Side-chain replacements in an antibody Fv designed against FlhF

The target is the bacterial flagellar biosynthesis regulator FlhF: MFNNPLKAYQAVESATLDGRALEASLLIKSAARMAAVQQNWDAPEREAMLDESLRYNLRLWTVFQAEMANKDNPIPAEIKRNLLSLSAFVDKRTFEAISYPEPAKLDILIAINRNIAAGLQPVSNSAVAP

The starting Fv has these heavy and light variable domains: VH: EVKLQQSGAELARPGTSVKLSCKASGYILGFYFMQWIKQRPGQGLEWIGAVLSAFDVLRFSQKFKGKATLTADKSSSTAYMQLSSLSSEDSAVYFCARSNPLSLGGGLYGLDYWGQGTSVTVSA VL: DIVMTQSQKFMSTSIGDRVSITCKASQNVGNNVAWYQQKPGQSPKLLIYSASTRYTGVPDRFIGSESGTDFTLTISNMQSEDLADYFCQQLYSWPRAFGAGTKLELK

Predicted structure:
């Protein structure tokens, strides 16, 4: 019988993030899912866990990409271009990690999510340098 | 071309349940919050809860925990709210409305698209 | 929970007037406030988000502003179609509470 520690973590994380930006919490949650795969690389379920964690991260970055394409989004055009470029890299690395799985390939995806999350605050701040 | 089409009026007896629907078109349902709002006749807007189904995020006002159940069906692009143990205080118009979950360092957008509302009447 | 207070339930005004509707947050919410207009029998419509940014298609006469925890929606040249209920909403935290609303009426 499987225990799902990520599901328990998700429930606690959601309950305790009142007053924080949702974007940051989703990025951190996705980073944690990928990190859990790294820490359990030899688990029998690793292929399924890897696929699920990478798809979750892609869904999140797909929403970012769609929002950056929204002309009504007030974010400066330079920041939009930088985030779109970063999204393209996430797509490319995700494909590479699926095709040729190595735990180290997740490092940069985890770091990207954590860095973007750190830049997201209730008061607007750029998370990505121009 | 974003549109939210809500189900028709409901007449229900006290103690029963009703399930309201909100069909979304012009975008991917689970990638945006679907929020639910109550408005009794002549009253203000009362926030019920929100679902971000692609990421399994649920939020509720404390008042509506146990009263409202929020779900979404990706294949039909429809969000649902079930109201249980109905009483006369549940008689209201219920709106679904969409919000962008992500601001990416900008301000949050609020509820940019609203359904037309569904009237629920609970009578003995 | 954050409470949004619209202290005036009703405001009487005349066509062409400058009208200001106020909303006070019970704690600091930054600029995370939206304003909605609702006409009888209709769904609310988004007017302002981020305290002062007009949503697409909203006339220039609708002006959002903030000072600390005080938020104001100003209509600079009131038109007959602006007679409606107006609601503020905080977007800083969950639950996303609304103010009780302010109804604009003709004198």
């Amino acid at each position: 019988m499987f225990n799902n520690p990520l599901k328990a973590y998700q429930a606690v994380e959601s309950a305790t993030l009142d007053g924080r930006a949702l974007e940051a919490s989703l990025l951190i949650k996705s980073a944690a899912r990928m990190a859990a795969v790294q820490q359990n690389w030899d688990a029998p379920e690793r292929e399924a866990m890897l696929d699920e964690s990478l798809r979750y991260n892609l869904r999140l970055w797909t929403v970012f990409q769609a929002e950056m394409a929204n002309k009504d989004n007030p974010i400066p055009a330079e920041i939009k271009r930088n985030l779109l470029s970063l999204s393209a890299f996430v797509d490319k690395r995700t494909f590479e990690a699926i095709s040729y799985p190595e735990p180290a390939k997740l490092d940069i995806l985890i770091a990207i999510n954590r860095n973007i999350a750190a830049g997201l605050q209730p008061v607007s701040n750029s998370a990505v340098a121009p | 071309e974003v549109k939210l089409q809500q189900s028709g009026a409901e007449l229900a007896r006290p103690g029963t349940s009703v399930k309201l629907s909100c069909k979304a078109s012009g975008y991917i349902l689970g990638f945006y919050f679907m929020q639910w709002i109550k408005q009794r006749p002549g009253q203000g807007l009362e926030w019920i809860g929100a679902v971000l189904s692609a990421f399994d995020v649920l939020r509720f006002s404390q008042k509506f925990k146990g009263k409202a159940t929020l779900t979404a069906d990706k294949s039909s692009s429809t969000a649902y709210m079930q109201l249980s143990s109905l009483s006369s205080e549940d008689s209201a118009v219920y709106f679904c409305a969409r919000s962008n979950p992500l601001s990416l360092g900008g301000g949050l957008y609020g509820l940019d698209y609203w359904g037309q509302g569904t009237s629920v009447t609970v009578s003995a | 929970d954050i409470v949004m207070t619209q202290s005036q339930k009703f405001m009487s005004t005349s066509i062409g007037d400058r009208v200001s509707i106020t909303c006070k947050a019970s704690q600091n919410v930054g600029n995370n406030v939206a304003w909605y207009q609702q006409k009888p029998g209709q769904s609310p419509k988004l007017l302002i988000y981020s305290a002062s940014t007009r949503y697409t298609g909203v006339p220039d006469r609708f002006i959002g502003s903030e000072s600390g925890t005080d938020f104001t929606l100003t209509i600079s040249n009131m038109q007959s179609e602006d007679l409606a209920d107006y609601f503020c909403q905080q977007l800083y935290s969950w639950p996303r509470a609304f103010g009780a609303g302010t109804k604009l009426e003709l004198k």

The site is mostly helical, taking in target residues from Ala21 to Lys29 and from Tyr56 to Glu67, along with Leu83 and Ile116. Loops contribute target Leu17 to Arg20, Asp72 to Ile75, and Leu120. Numbering runs sequentially along each chain rather than following an antibody scheme. Nothing here is measured; all structures and binding effects are computed. The starting Fv, which the modelling cannot place reliably on the target, is the current lead at the outset.

The first candidate has asparagine in place of heavy Gly106, glutamate in place of heavy Tyr109 and isoleucine in place of light Thr56: probably a worse binder, by prediction. The heavy replacements sit in CDR-H3 and the light one in CDR-L2. Neither version settles into a dependable binding position, so there are no contacts to explain the drop. The starting sequence stays.

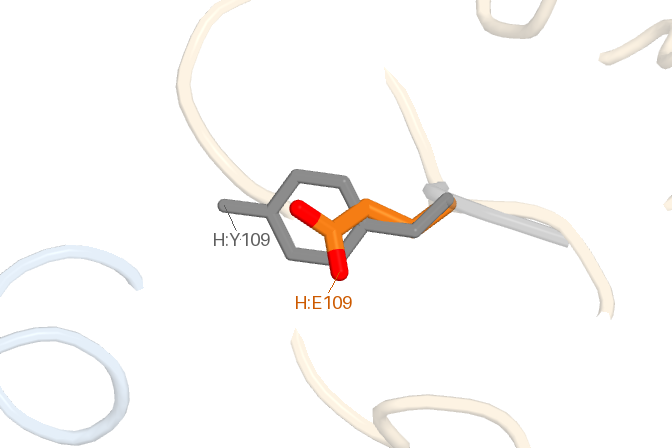
Glutamate in place of heavy Tyr109, with the old binder laid onto the new pose and no target residue near enough to draw; close-ups show old side chains in gray, new ones in orange and target residues in blue. Here and below, any dashes link polar atoms that lie close in one sampled model; only those that persist from model to model count as bonds in the text.

Putting asparagine in place of heavy Leu102, arginine in place of heavy Leu104 and asparagine in place of light Tyr49 is a predicted loss for binding. Two hydrophobic CDR-H3 side chains turn polar, and the light framework gives up an aromatic ring. That may remove useful nonpolar surface, but the docking remains uncertain and no single replacement can be blamed. None is kept.

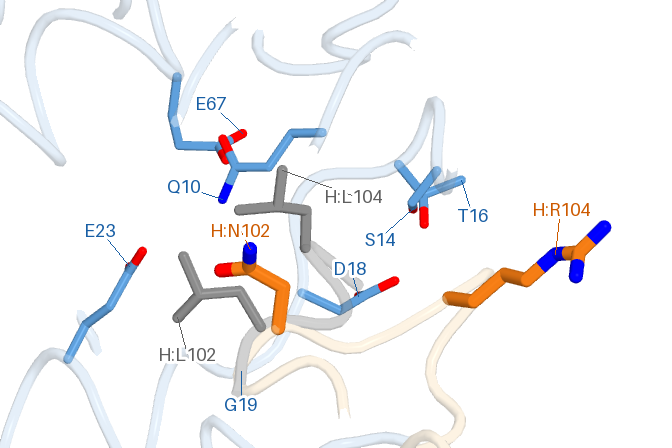
Arginine in place of heavy Leu104 and asparagine in place of heavy Leu102, with the old binder laid onto the new pose near target Asp18, Gly19, Glu23 and Glu67.

The variant with asparagine in place of heavy Phe31 is predicted to gain a great deal of affinity. The Fv now takes a well-defined position, with heavy Asn31 of CDR-H1 resting against target Val63. Perhaps the phenyl ring is too bulky to let the loop approach this helix, though there is no trustworthy earlier pose for comparison. This becomes the current lead.

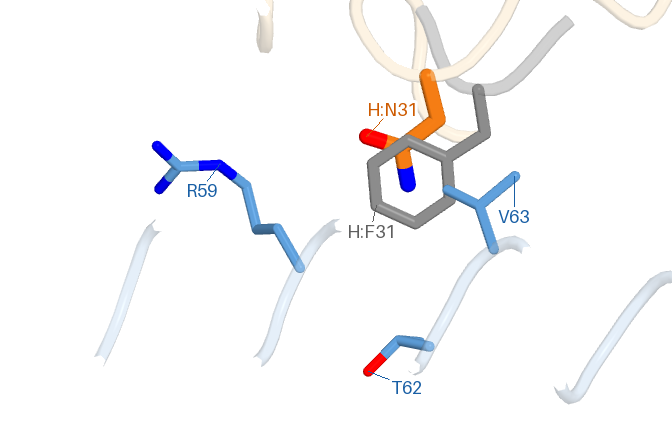
Asparagine in place of heavy Phe31, beside target Arg59, Thr62 and Val63.

Next the heavy chain takes threonine in place of Ile28, leucine in place of Phe33, proline in place of Leu102 and isoleucine in place of Tyr109: probably a better binder, as modelled. Heavy position 28 makes no lasting contact either way, and heavy Leu33 only grazes target Leu22, which the phenylalanine lay against. Heavy Pro102 keeps the leucine's contacts with target Glu23 and Phe64 but trades Val63 for Leu26. Heavy Ile109 lacks the tyrosine's hydrogen bonds to target Glu67 and Asn70 and leans on Asp72 and Asn73 instead.

The Fv also shifts. The backbones of heavy Ala54, Phe55 and Ser103 gain hydrogen bonds to target Arg59, Lys29 and Arg20 respectively, while heavy Leu104 loses one to target Glu23. The benefit may come from this overall reseating, and all four replacements carry forward.

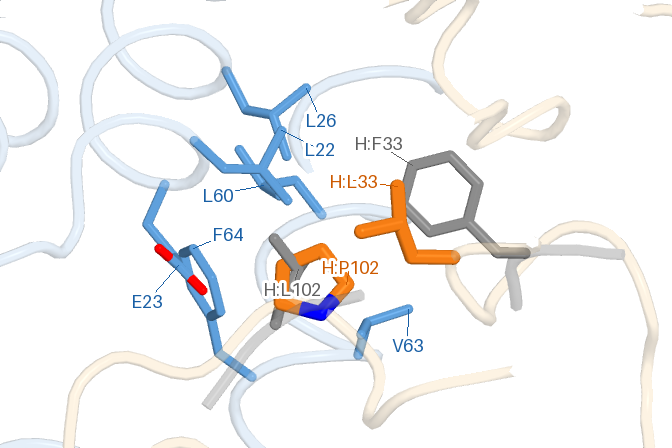
Proline in place of heavy Leu102 and leucine in place of heavy Phe33, with target Leu22, Glu23, Leu26, Val63 and Phe64.

Proline in place of heavy Val57 is a computed loss for binding. This CDR-H2 position keeps its contact with target Leu22 and adds Leu26, and heavy Arg59 gains a hydrogen bond to target Ser25. However, the backbone bond from heavy Ser103 to target Arg20 disappears. That loss, or strain from the proline ring, may outweigh the added contacts. Valine stays.

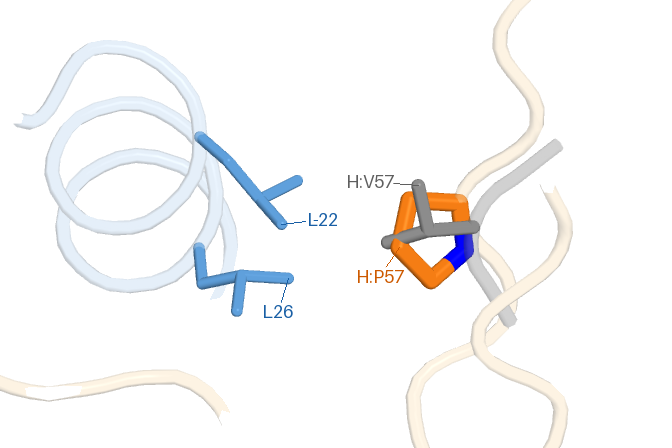
Proline in place of heavy Val57, next to target Leu22 and Leu26.

The variant with glycine in place of heavy Leu33, arginine in place of both heavy Leu104 and heavy Gly105, and glycine in place of light Asn28 is expected to lose affinity severely. It can no longer be placed with confidence. In the current lead, heavy Leu104 nestles among target Trp61, Phe64, Leu83, Ile116 and Leu120, and the backbone of heavy Gly105 bonds to target Arg20. The other two residues merely brush the target. Forcing a charge into that hydrophobic pocket is the likeliest culprit, although the replacements are not tested separately. All are discarded.

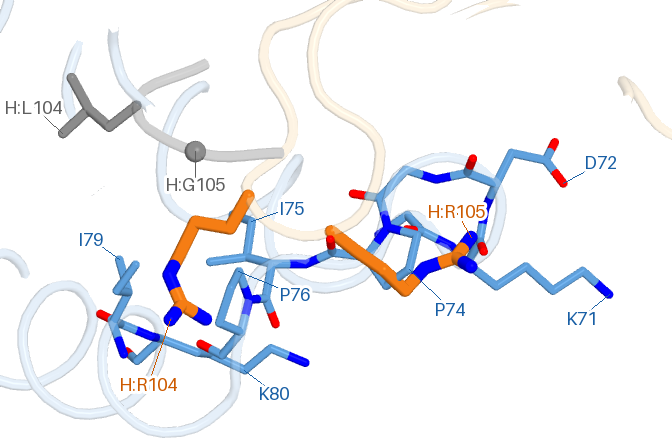
Arginines in place of heavy Leu104 and Gly105, with the variant laid onto the earlier design's pose near target Asp72, Asn73, Pro74 and Ile75.

Leucine back in place of heavy Pro102: probably a worse binder, the prediction says. The leucine touches target Val63 instead of Leu26, and the Fv moves. Heavy Ser103 gains a hydrogen bond to target Glu23 but loses its backbone bond to Arg20 and its contact with Glu67, while heavy Leu104 slips off target Trp61. This reversal isolates the proline as useful, plausibly because its rigid ring positions the next two residues. The current lead keeps it.

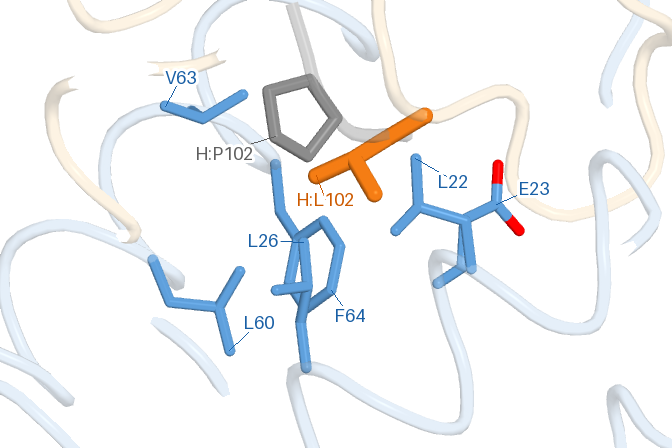
Leucine in place of heavy Pro102, among target Glu23, Leu26, Val63 and Phe64.

Threonine in place of heavy Gly105 is predicted to be roughly binding-neutral. It preserves the backbone bond to target Arg20, adds hydrogen bonding to target Asn73 and touches Ile75. The cost of stripping water from polar groups or restricting the loop may cancel those additions. Glycine is retained.

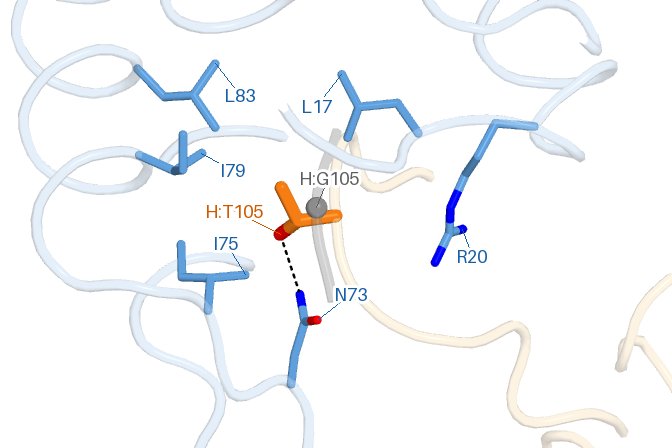
Threonine in place of heavy Gly105, with target Arg20, Asn73 and Ile75.

The variant with phenylalanine in place of light Leu91 keeps about the same modelled affinity. Neither side chain at this CDR-L3 position engages the target consistently, which fits the lack of effect. The current lead is unchanged.

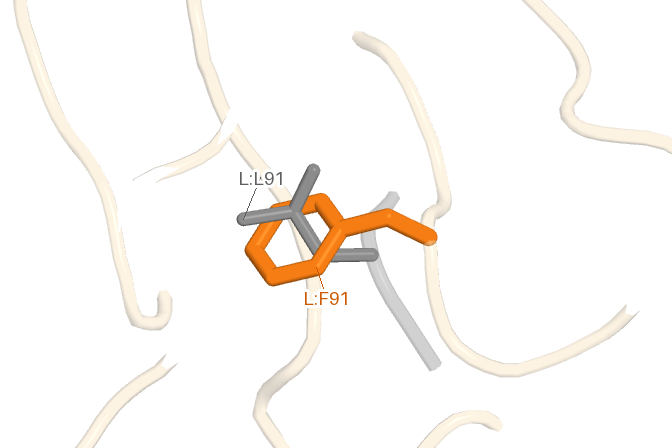
Phenylalanine in place of light Leu91, with no target residue close enough to draw.

Aspartate in place of heavy Ala54, threonine in place of heavy Gly107 and lysine in place of heavy Leu108: probably a better binder, as computed. Heavy Asp54 keeps the backbone bond to target Arg59 and now lies against that residue, whose positive charge should suit it. Heavy Thr107 bonds to the backbone of target Asp72, where the glycine bonded to Asn73. Heavy Lys108 lies along target Arg20 as the leucine did and adds a hydrogen bond to the backbone of target Gly19, despite bringing two positive charges together.

Elsewhere, heavy Leu52 and Val57 settle onto target Leu26, and heavy Arg59 bonds to target Ser25. In exchange, heavy Val57 leaves target Leu22, heavy Pro102 leaves target Phe64, and heavy Gly105 loses its bond to target Arg20. The three replacements share the credit and enter the current lead together.

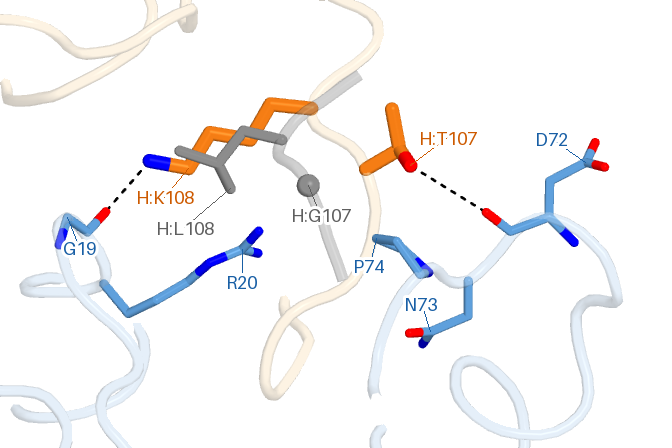
Lysine in place of heavy Leu108 and threonine in place of heavy Gly107, with target Gly19, Arg20, Asp72 and Asn73.

Tyrosine in place of heavy Ser103 is a large predicted loss for binding. The serine bonds through its backbone to target Arg20 and Glu23, and through its hydroxyl to Arg20. Tyrosine gives up those bonds and presses against target Leu22, Val63 and Glu67. The Fv shifts, pulling heavy Leu33, Leu52 and Pro101 off their partners, and gains such as a salt bridge from heavy Asp56 to target Arg33 do not compensate. The ring seems too big for this spot, so serine stays.

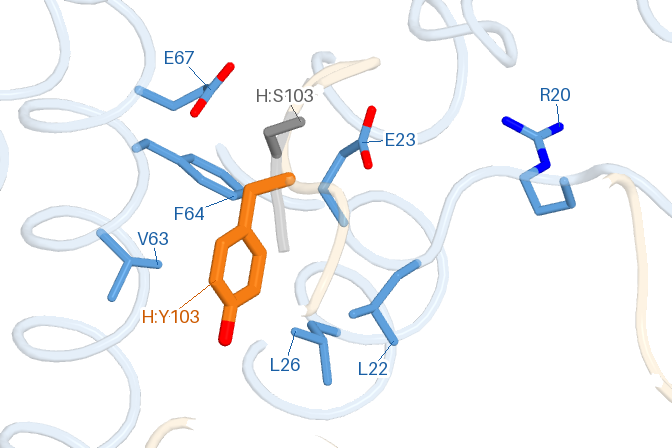
Tyrosine in place of heavy Ser103, among target Arg20, Leu22, Glu23, Val63 and Glu67.

The variant with phenylalanine in place of heavy Leu29, arginine in place of heavy Tyr32 and aspartate in place of heavy Asn100 gains predicted affinity. None of these positions holds a steady target contact before or after, and heavy Ser103 even loses its side-chain bond to target Arg20, so the contacts do not explain the gain. Better internal support for CDR-H1 and CDR-H3 is one possibility. All three carry forward.

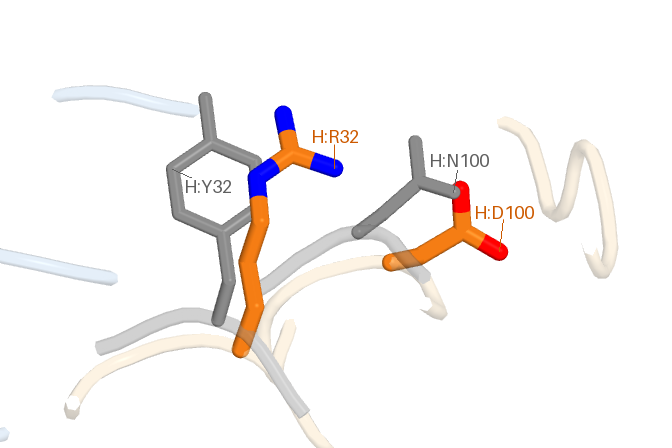
Aspartate in place of heavy Asn100 and arginine in place of heavy Tyr32, with no target residue near enough to draw.

Now the heavy chain takes tyrosine in place of Arg32, proline in place of Ser53, asparagine in place of Asp100 and leucine in place of Lys108: probably a worse binder, by prediction. Only position 108 steadily touches the target. Leucine there rests on target Gly19 and Arg20 but cannot make the lysine's hydrogen bond, and heavy Pro102 loses a contact it has acquired with target Val63. Three of these replacements undo parts of earlier gains, but the new CDR-H2 proline could also be responsible. The current lead stands.

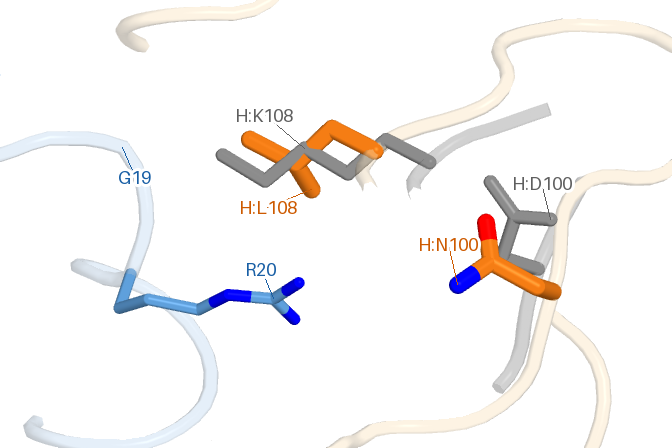
Leucine in place of heavy Lys108 and asparagine in place of heavy Asp100, with target Gly19 and Arg20.

Tryptophan in place of heavy Lys108 is a modelled loss for binding. It still bonds to the backbone of target Gly19 and lies on Arg20, now without the like charge. Yet heavy Leu52 and Val57 come away from target Leu26, and heavy Ser103 loses its backbone bond to target Arg20. The bulky ring appears to disturb the wider fit, and lysine stays.

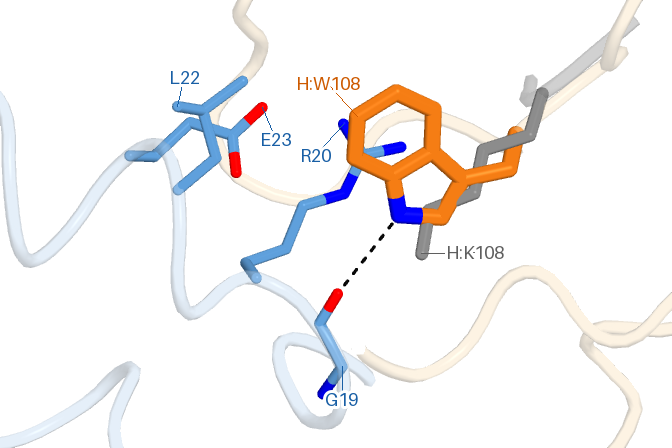
Tryptophan in place of heavy Lys108, beside target Gly19, Arg20, Leu22 and Glu23.

The best design overall is therefore the current lead, carrying heavy Thr28, Phe29, Asn31, Arg32, Leu33, Asp54, Asp100, Pro102, Thr107, Lys108 and Ile109 with the original light chain. Its interface is confidently modelled, and it is predicted to bind far better than the starting Fv.

Its sequence is: VH: EVKLQQSGAELARPGTSVKLSCKASGYTFGNRLMQWIKQRPGQGLEWIGAVLSDFDVLRFSQKFKGKATLTADKSSSTAYMQLSSLSSEDSAVYFCARSDPPSLGGTKIGLDYWGQGTSVTVSA VL: DIVMTQSQKFMSTSIGDRVSITCKASQNVGNNVAWYQQKPGQSPKLLIYSASTRYTGVPDRFIGSESGTDFTLTISNMQSEDLADYFCQQLYSWPRAFGAGTKLELK

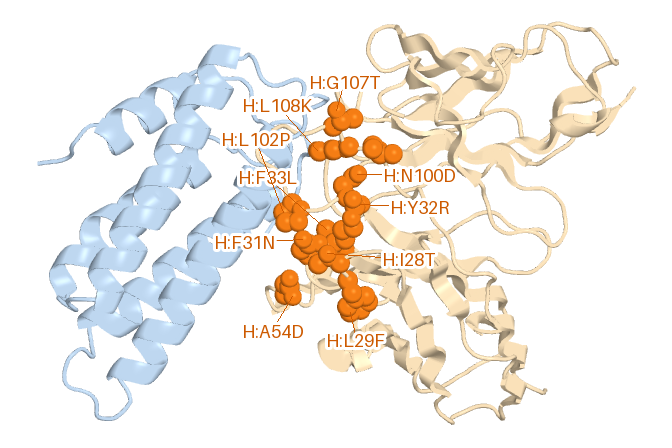
The whole final complex, with the target in pale blue, the binder in pale orange and side chains that differ from the start as orange spheres.

Against this target, the predictions favor a CDR-H3 with a hydrophobic leucine at heavy 104, reaching target Trp61, Phe64, Leu83, Ile116 and Leu120. Leading into it, they prefer a rigid proline at heavy 102 and a small serine at heavy 103, whose backbone bonds to target Arg20 and Glu23. At heavy 108, a slender hydrogen-bond donor such as lysine suits target Gly19 and Arg20.

Around that loop, they favor asparagine over phenylalanine at heavy 31, against target Val63. Nonpolar heavy Leu52, Phe55 and Val57 cover target Leu26, with Phe55 also reaching target Tyr56, Arg59, Leu60 and Val63, while the CDR-H2 backbone bonds to target Lys29 and Arg59. Light Tyr92 meets target Asp18 and light Trp94 meets target Leu22, though these two, like heavy Leu52 and Phe55, are never varied.

The predictions argue against large rings at heavy 31, 103 and 108, proline at heavy 57, and probably charge at heavy 104. Several weaker candidates improve a local contact while losing the backbone bond between heavy Ser103 and target Arg20, so check that bond after any replacement.